# Substitutions in a minibinder against a GYD domain-containing protein

The binder covers an exposed strand, neighbouring helices and nearby loops on its target, a GYD domain-containing protein from Nitrososphaerota. Every structure and binding effect described here is a computed prediction, not a measurement.

Target sequence: MALFGIFGSHTVEMCPLNNKTSAMTMVQMAEKTADAENNHSNYGINKIIGRYHSALEHKFIWVVDAESAHQLEKFLIDIGSAKFNSSKIVPLINFEEIVRKGAAELQK

Starting binder, 83 residues: SEEEEFYASVRRFVSEELIEELLASPEGTVDTRNFPVGEDVFLVVSAVHEEGEPTFFVMLIDAETDEAYYEEFSVEELRELVA

Structure prediction before any mutation:
């Protein structure tokens, strides 16, 4: 298990506020995401910590505790996110952990 | 055919510039791009950065039928396809 950030975006034309197909997909996405958390899915998701969207910037950030970025990519495809978004899935560590690692490196 | 549309879509949207952009991500990431091919048809290009050189997973998705055609490529295979 590790922490991942999913950083996504879409064009103005594909934005759910401007595109009916994208809007319908986004509604279905909410249902499919809940199913993935509750049913011990094949995506290796332990917990979706937060899902945040900026309509003005046409961007989103999801923070997920999961097994791998590749399994999360399959998840994004299956819930429909990839139909209207581009995304980057990146391993994260919390701030306190990165500070501890930095401090240890300075002492070497 | 679905295969012909797949390769035509790859050549239309995937360039050496895009490949270089996707290769820039560090190990442990996945970088995924979405391209509208038609009203309900999308090309999804993913660079999966595991140990070693990334693998490209490319999928042509018909959102109306949920049918998909996909192939995986090495960096060199994808470059040759779009050259």
């Amino acid at each position: 298990m590790a922490l991942f950030g999913i950083f996504g975006s879409h064009t103005v034309e594909m934005c759910p506020l401007n595109n009916k197909t994208s809007a319908m997909t986004m509604v279905q996405m909410a249902e499919k995401t809940a199913d993935a958390e509750n049913n011990h899915s094949n995506y290796g998701i332990n917990k979706i910590i937060g899902r945040y969207h900026s309509a003005l910037e046409h961007k989103f950030i999801w923070v997920v505790d999961a097994e791998s970025a590749h399994q999360l990519e399959k998840f994004l495809i299956d819930i429909g996110s990839a139909k209207f978004n581009s995304s980057k899935i990146v391993p994260l560590i919390n701030f306190e952990e990165i500070v501890r690692k930095g401090a240890a490196e300075l002492q070497k | 055919s679905e295969e012909e549309e797949f390769y035509a879509s790859v050549r239309r949207f995937v360039s050496e510039e895009l490949i270089e952009e996707l290769l820039a991500s560090p190990e442990g990431t996945v970088d995924t791009r979405n391209f509208p091919v038609g009203e309900d048809v999308f090309l999804v290009v993913s660079a999966v950065h595991e140990e070693g050189e990334p693998t490209f997973f490319v999928m042509l998705i018909d959102a109306e039928t949920d049918e998909a055609y996909y192939e995986e490529f090495s960096v060199e295979e994808l470059r040759e396809l779009v050259a």

All substitutions are in the binder, and each mutant is built on and compared with the best design so far.

## p.Val48Ile

Problem: Is p.Val48Ile predicted to out-bind the starting design?

Solution: Yes, it is. Position 48, on the binder's second strand, rests against target His70 before and after, and isoleucine's extra carbon may cover the ring better. Binder Glu50 gains a hydrogen bond to that histidine, while binder Phe57 shifts from it to target Ile77. The substitution is kept.

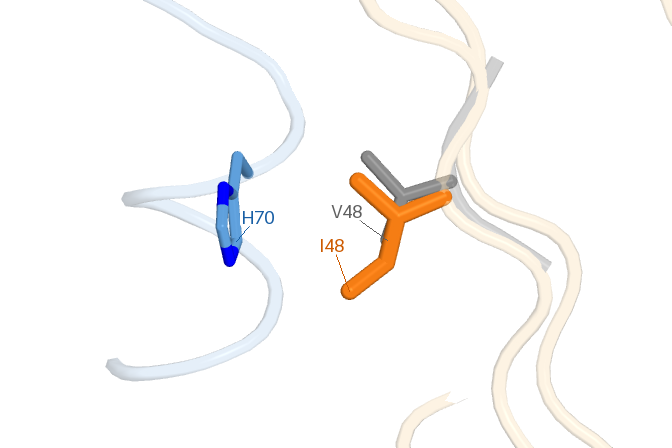
Binder p.Val48Ile beside target His70, with the old side chain gray, the new one orange and target residues blue. These views use one predicted model apiece and draw its polar contacts as dashes; the description keeps to bonds found in a majority of the models.

## p.Pro36Arg and p.Leu78Phe

Problem: Is predicted binding tighter, looser or the same with p.Pro36Arg and p.Leu78Phe?

Solution: Tighter. On the binder's first strand, Pro36 makes no lasting contact, whereas arginine forms a salt bridge with target Glu13 and lies against target Met14. Helical position 78 stays off the target, so arginine is the likelier cause, though it is not tested alone. Both are kept.

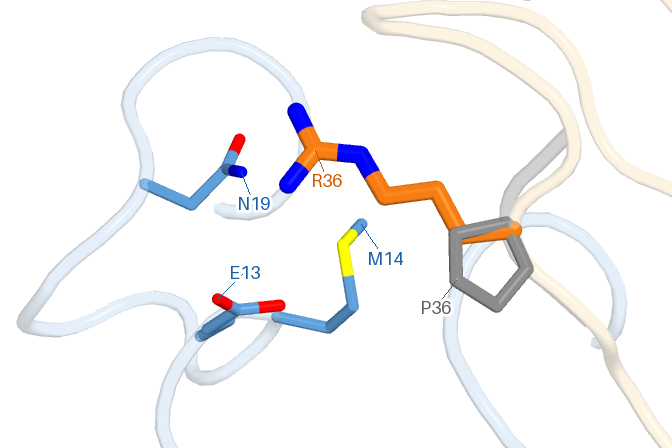
Binder p.Pro36Arg with target Glu13, Met14 and Asn19.

## p.Asn34Thr and p.Ala63Val

Problem: Do p.Asn34Thr and p.Ala63Val weaken predicted binding?

Solution: Yes, greatly. The binder's first-strand Asn34 hydrogen-bonds to target Ser86 and the backbone of target Ala82 and Lys83, and its loop residue Ala63 touches that lysine. The mutant cannot be placed reliably on the target, so contacts cannot apportion blame. Both are dropped.

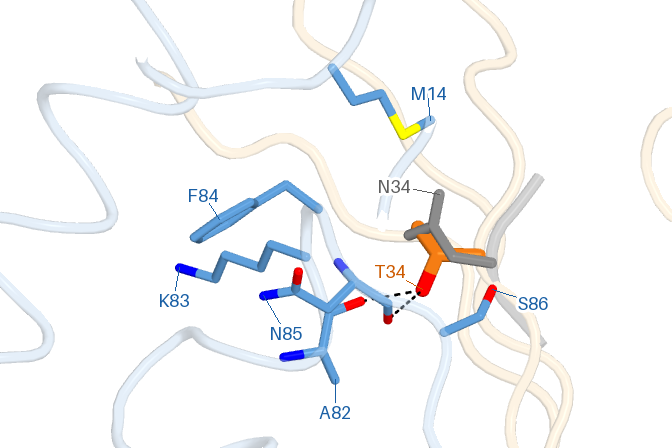
Binder p.Asn34Thr with target Ala82, Lys83 and Ser86.

## p.Arg33Gln and p.Ala63Val

Problem: Are p.Arg33Gln and p.Ala63Val expected to help or hurt the interaction?

Solution: They hurt badly, and are dropped. Binder position 33 still only grazes target Ser86, and Val63 still touches target Lys83. Binder Arg36 loses target Met14, and binder Asp40 loses its hydrogen bond to target Thr21. Two large setbacks share Val63, hinting that this loop tolerates a branched side chain poorly.

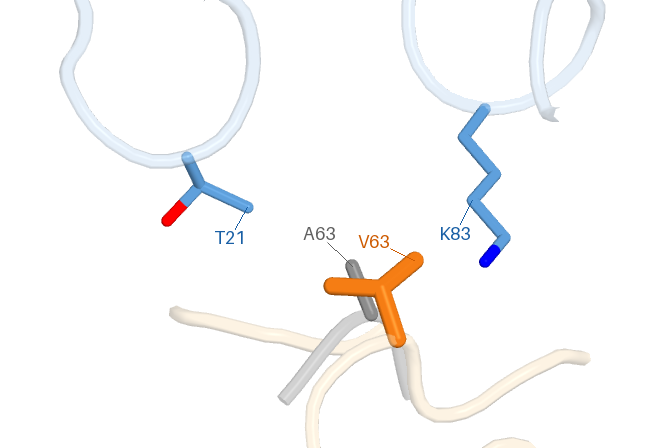
Binder p.Ala63Val with target Thr21 and Lys83.

## p.Gly28Ala, p.Phe42Leu, p.Val44Leu and p.Ile48Val

Problem: Can this mutant out-bind the best design so far in the prediction?

Solution: No, it falls far short and is set aside. The binder's new Ala28 meets target Lys88, and Leu44 retains target Ala82. However, binder Leu42 loses the phenylalanine's contact with target Met14, and Val48 only skims target His70. Thinner nonpolar packing along the second strand may contribute.

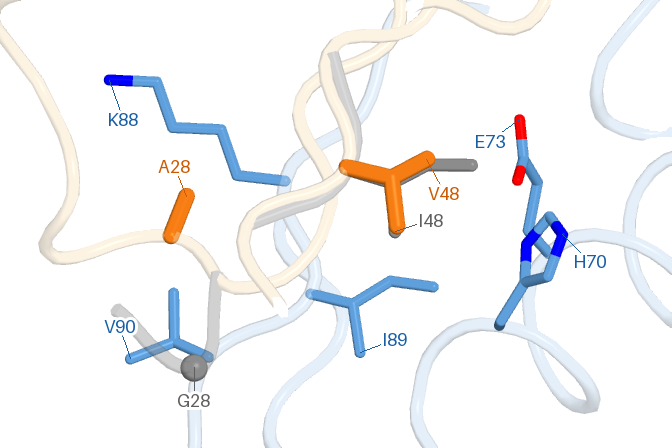
Binder p.Gly28Ala and p.Ile48Val with target His70 and Lys88, the old binder laid onto the new pose.

## p.Thr32Ile, p.Asn34Phe, p.Met59Glu and p.Asp66Glu

Problem: What is the predicted verdict on these substitutions: tighter, looser or the same?

Solution: About the same, so none is kept. Binder Ile32 adds packing against target Glu73 and Leu76, and Phe34 trades side-chain hydrogen bonds for contacts that include target Met14. Binder Glu59 largely leaves target Ile77, and Glu66 loses the aspartate's salt bridge to target Lys83. Gains and losses may cancel.

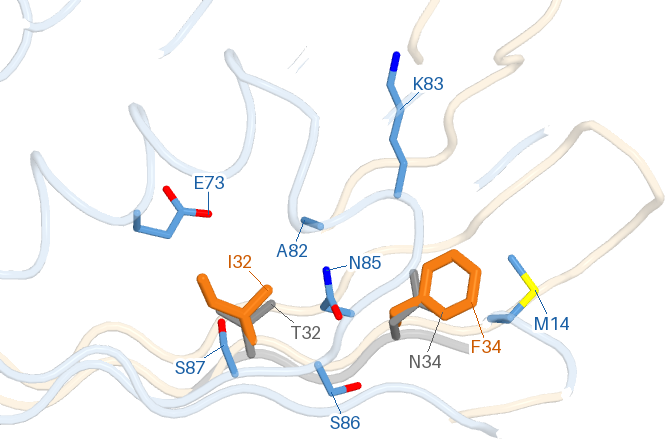
Binder p.Asn34Phe and p.Thr32Ile with target Met14, Glu73 and Lys83.

## p.Asp31Val

Problem: Does p.Asp31Val make the modelled binding weaker?

Solution: Yes, much weaker, and it is dropped. Both side chains lie against target Lys88 from the binder's first strand, so the contacts do not explain the loss. Removing a negative charge beside a lysine is a plausible cause.

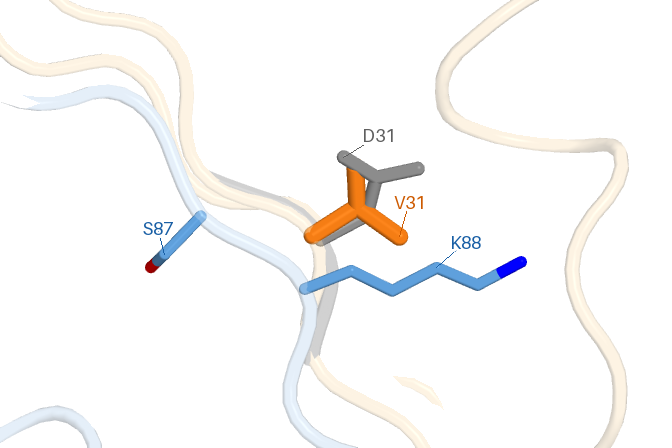
Binder p.Asp31Val with target Ser87 and Lys88.

## p.Asp31Val and p.Asn34Thr

Problem: Would p.Asp31Val with p.Asn34Thr help or hurt predicted binding?

Solution: They hurt, though less than p.Asp31Val alone. Binder Val31 again meets target Lys88. Binder Thr34 hydrogen-bonds to the backbone of target Ala82 and Asn85, and binder Thr32 gains hydrogen bonds to target Ser87. These may partly offset the missing aspartate. Neither substitution is kept.

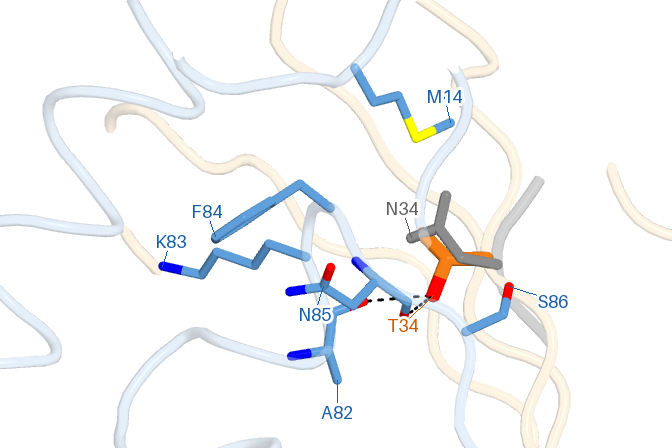
Binder p.Asn34Thr with target Ala82, Asn85 and Ser86.

## p.Arg33Gln and p.Asn34Thr

Problem: Is this pair predicted to out-bind the best design so far?

Solution: No, it falls short and is dropped. Binder Gln33 gains a hydrogen bond to target Ser86. Thr34 again bonds to the target backbone but lacks asparagine's packing against target Phe84 and Asn85. That loss or the missing arginine could be responsible.

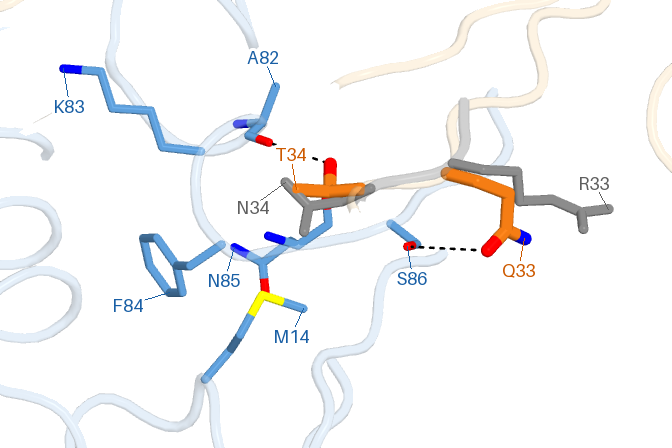
Binder p.Asn34Thr and p.Arg33Gln with target Phe84, Asn85 and Ser86.

## p.Ile48Gly

Problem: Is the computed binding tighter, looser or the same with p.Ile48Gly?

Solution: Far looser, so isoleucine stays. Glycine has no side chain to cover target His70. Binder Glu50 also loses its hydrogen bond to that histidine, and binder Ser46 stops packing against target Glu73. Bulk at position 48 appears to support this whole patch.

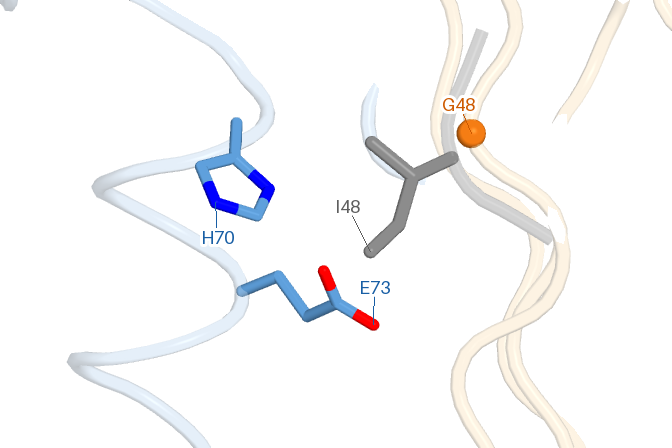
Binder p.Ile48Gly with target His70 and Glu73.

## p.Thr32Tyr and p.Met59Ile

Problem: Do p.Thr32Tyr and p.Met59Ile weaken the predicted interaction?

Solution: No, they strengthen it, and both are kept. Binder Tyr32 preserves threonine's backbone pairing with target Ser87, adds another hydrogen bond to it, and packs against target Glu73, Leu76, Ala82, Ser86 and Ser87. Third-strand Ile59 has less contact with target Ile77 than methionine does. The gain probably comes from the ring filling space between the target's helices and strand, though no mutant isolates it.

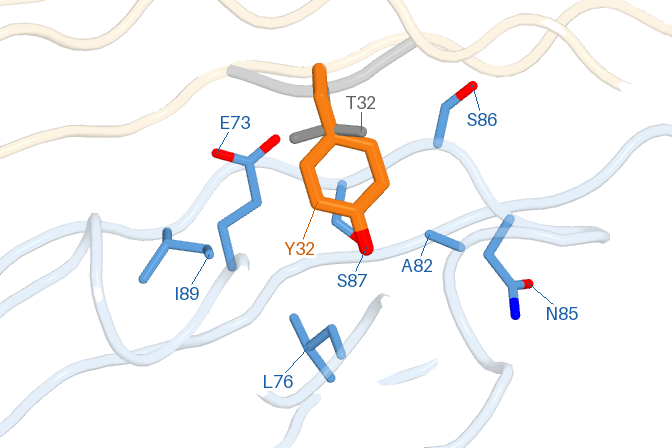
Binder p.Thr32Tyr with target Glu73, Leu76, Ala82, Ser86 and Ser87.

## p.Val44Ala

Problem: Is p.Val44Ala expected to help or hurt binding?

Solution: It hurts, so valine stays. From the binder's second strand, valine reaches target Ala82 and alanine does not. Contacts gained elsewhere, including binder Phe57 with target Ile77, apparently cannot make up for the gap.

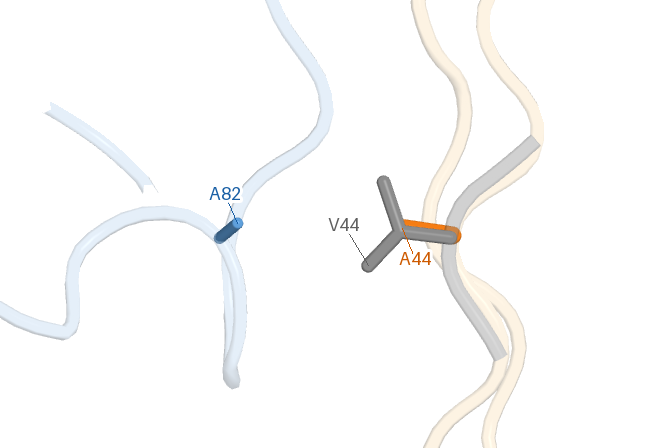
Binder p.Val44Ala with target Ala82.

## p.Tyr32His, p.Arg36Met, p.Ser46Ala and p.Glu50Lys

Problem: Can this mutant's predicted binding beat the best design so far?

Solution: No, it falls far short and is dropped. Binder His32 keeps much of tyrosine's packing and hydrogen-bonds to target Glu73. But Met36 cannot form the salt bridge with target Glu13, Ala46 loses its hydrogen bond to target Glu73, and Lys50 loses the one to target His70. Binder Ile48 also leaves that histidine. The lost polar pairings may add up.

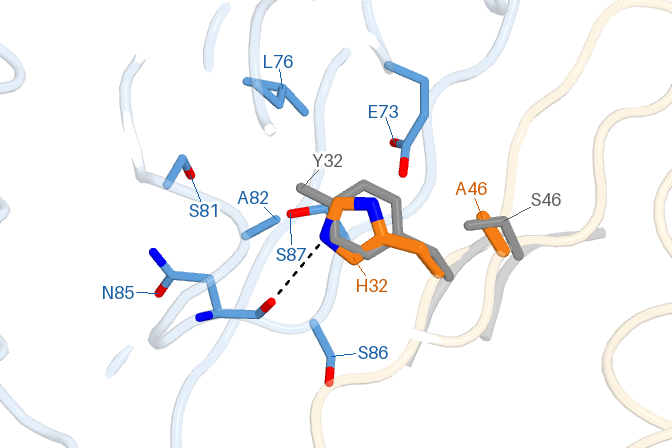
Binder p.Tyr32His and p.Ser46Ala with target Glu73, Leu76 and Ser87.

## p.Val30Tyr, p.Asn34Ser, p.Asp40Thr and p.Ile48His

Problem: Do these substitutions give tighter, looser or unchanged binding in the model?

Solution: Far looser, and all are dropped. No dependable binding arrangement emerges, so the cause is uncertain. Binder Val30 normally nestles among target Ala69, Glu73 and Ile89, where tyrosine may be too large. The mutant also alters binder Asn34 and Ile48, both at the interface, and the peripheral Asp40.

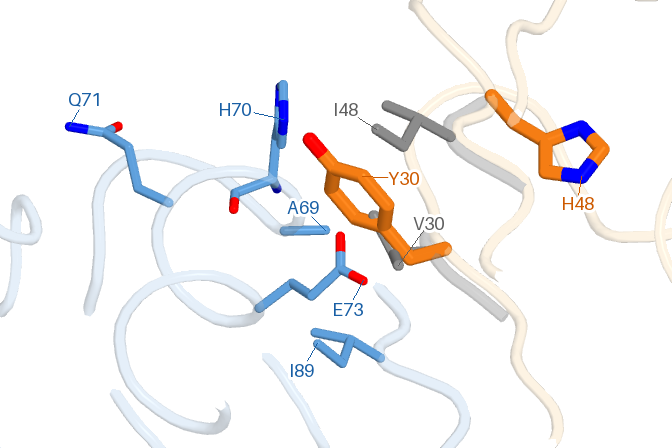
Binder p.Val30Tyr and p.Ile48His with target Ala69, His70, Glu73 and Ile89, the mutant laid onto the earlier design's pose.

## p.Thr29Val, p.Asn34Thr, p.Phe57His and p.Glu71Arg

Problem: Is this mutant predicted to be a weaker binder?

Solution: No, a stronger one, and all four substitutions are kept. On the binder's first strand, Val29 adds target Lys88 to the existing contact with target Val90, and Thr34 bonds to the backbone of target Ala82 and Asn85. Binder position 57 remains marginal, and 71 stays off the target. Credit cannot be assigned, especially as Thr34 also appears in weaker mutants.

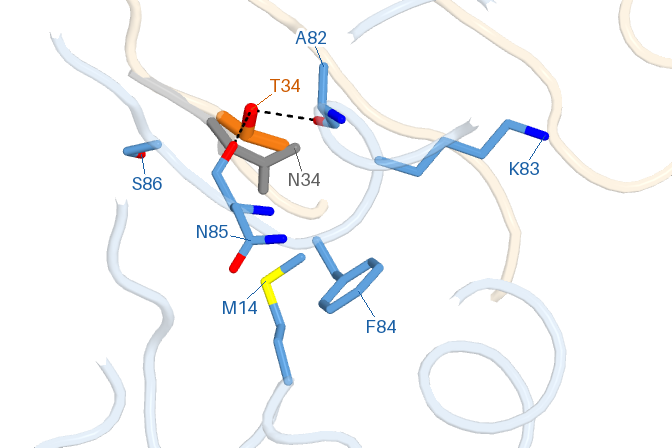
Binder p.Asn34Thr with target Ala82, Lys83, Asn85 and Ser86.

## p.Tyr32His, p.Arg33Lys, p.Arg36Ile and p.Phe42Met

Problem: Would these substitutions help or hurt the modelled interaction?

Solution: They hurt greatly, and are dropped. Binder His32 loses target Leu76, Ile36 gives up the salt bridge to target Glu13, and Met42 loses target Lys83. Binder Lys33, like arginine, only brushes target Ser86. Both mutants replacing Tyr32 and Arg36 together fare badly, suggesting that at least one matters.

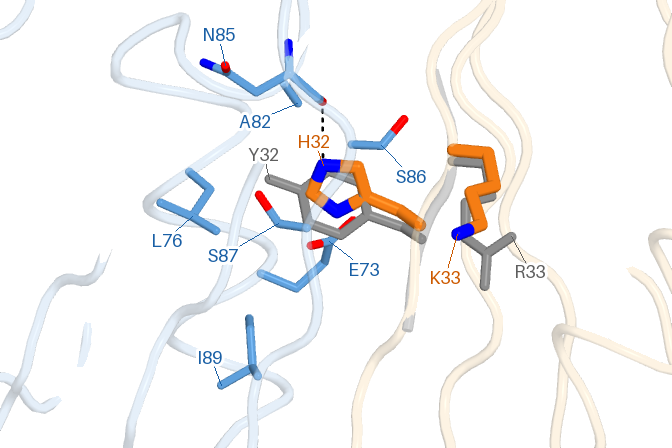
Binder p.Tyr32His and p.Arg33Lys with target Glu73, Leu76 and Ser86.

## The resulting design

The best design overall carries p.Thr29Val, p.Thr32Tyr, p.Asn34Thr, p.Pro36Arg, p.Val48Ile, p.Phe57His, p.Met59Ile, p.Glu71Arg and p.Leu78Phe. It is predicted to bind far better than the starting design, with a confidently modelled interface.

Final sequence: SEEEEFYASVRRFVSEELIEELLASPEGVVDYRTFRVGEDVFLVVSAIHEEGEPTFHVILIDAETDEAYYREFSVEEFRELVA

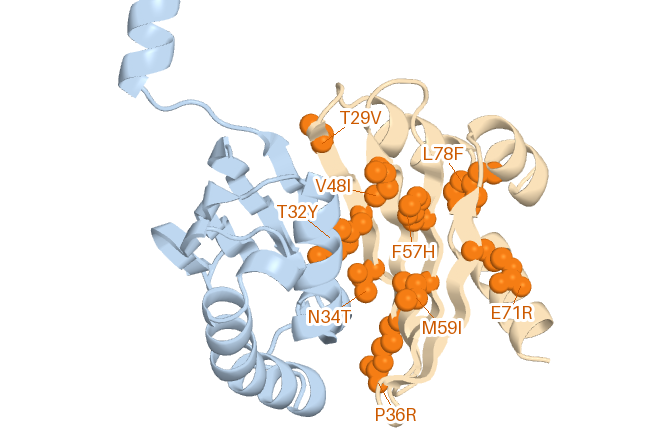
The whole final complex, with the target pale blue, the binder pale orange and side chains that differ from the start as orange spheres.

## What this target wants

The predictions favor a binder strand whose backbone pairs with target Ile89 and Ser87 through positions 30 and 32. Along it, they favor compact valines at 29 and 30, aspartate at 31 beside target Lys88, and tyrosine at 32 reaching target Leu76. Position 34 accommodates asparagine or threonine bonding to the target backbone, depending on context, and arginine at 36 complements target Glu13.

On the binder's second strand, they favor nonpolar cover: Phe42 on target Met14 and Lys83, Val44 on target Ala82, and Ile48 on target His70. Binder Ser46, Glu50 and Asp66 supply polar partners for target Glu73, His70 and Lys83, respectively.

Single substitutions argue against shrinking binder positions 44 or 48, or replacing Asp31 with valine. Combined substitutions argue, less certainly, against valine at 63, a large ring at 30, and losing Tyr32 and Arg36 together.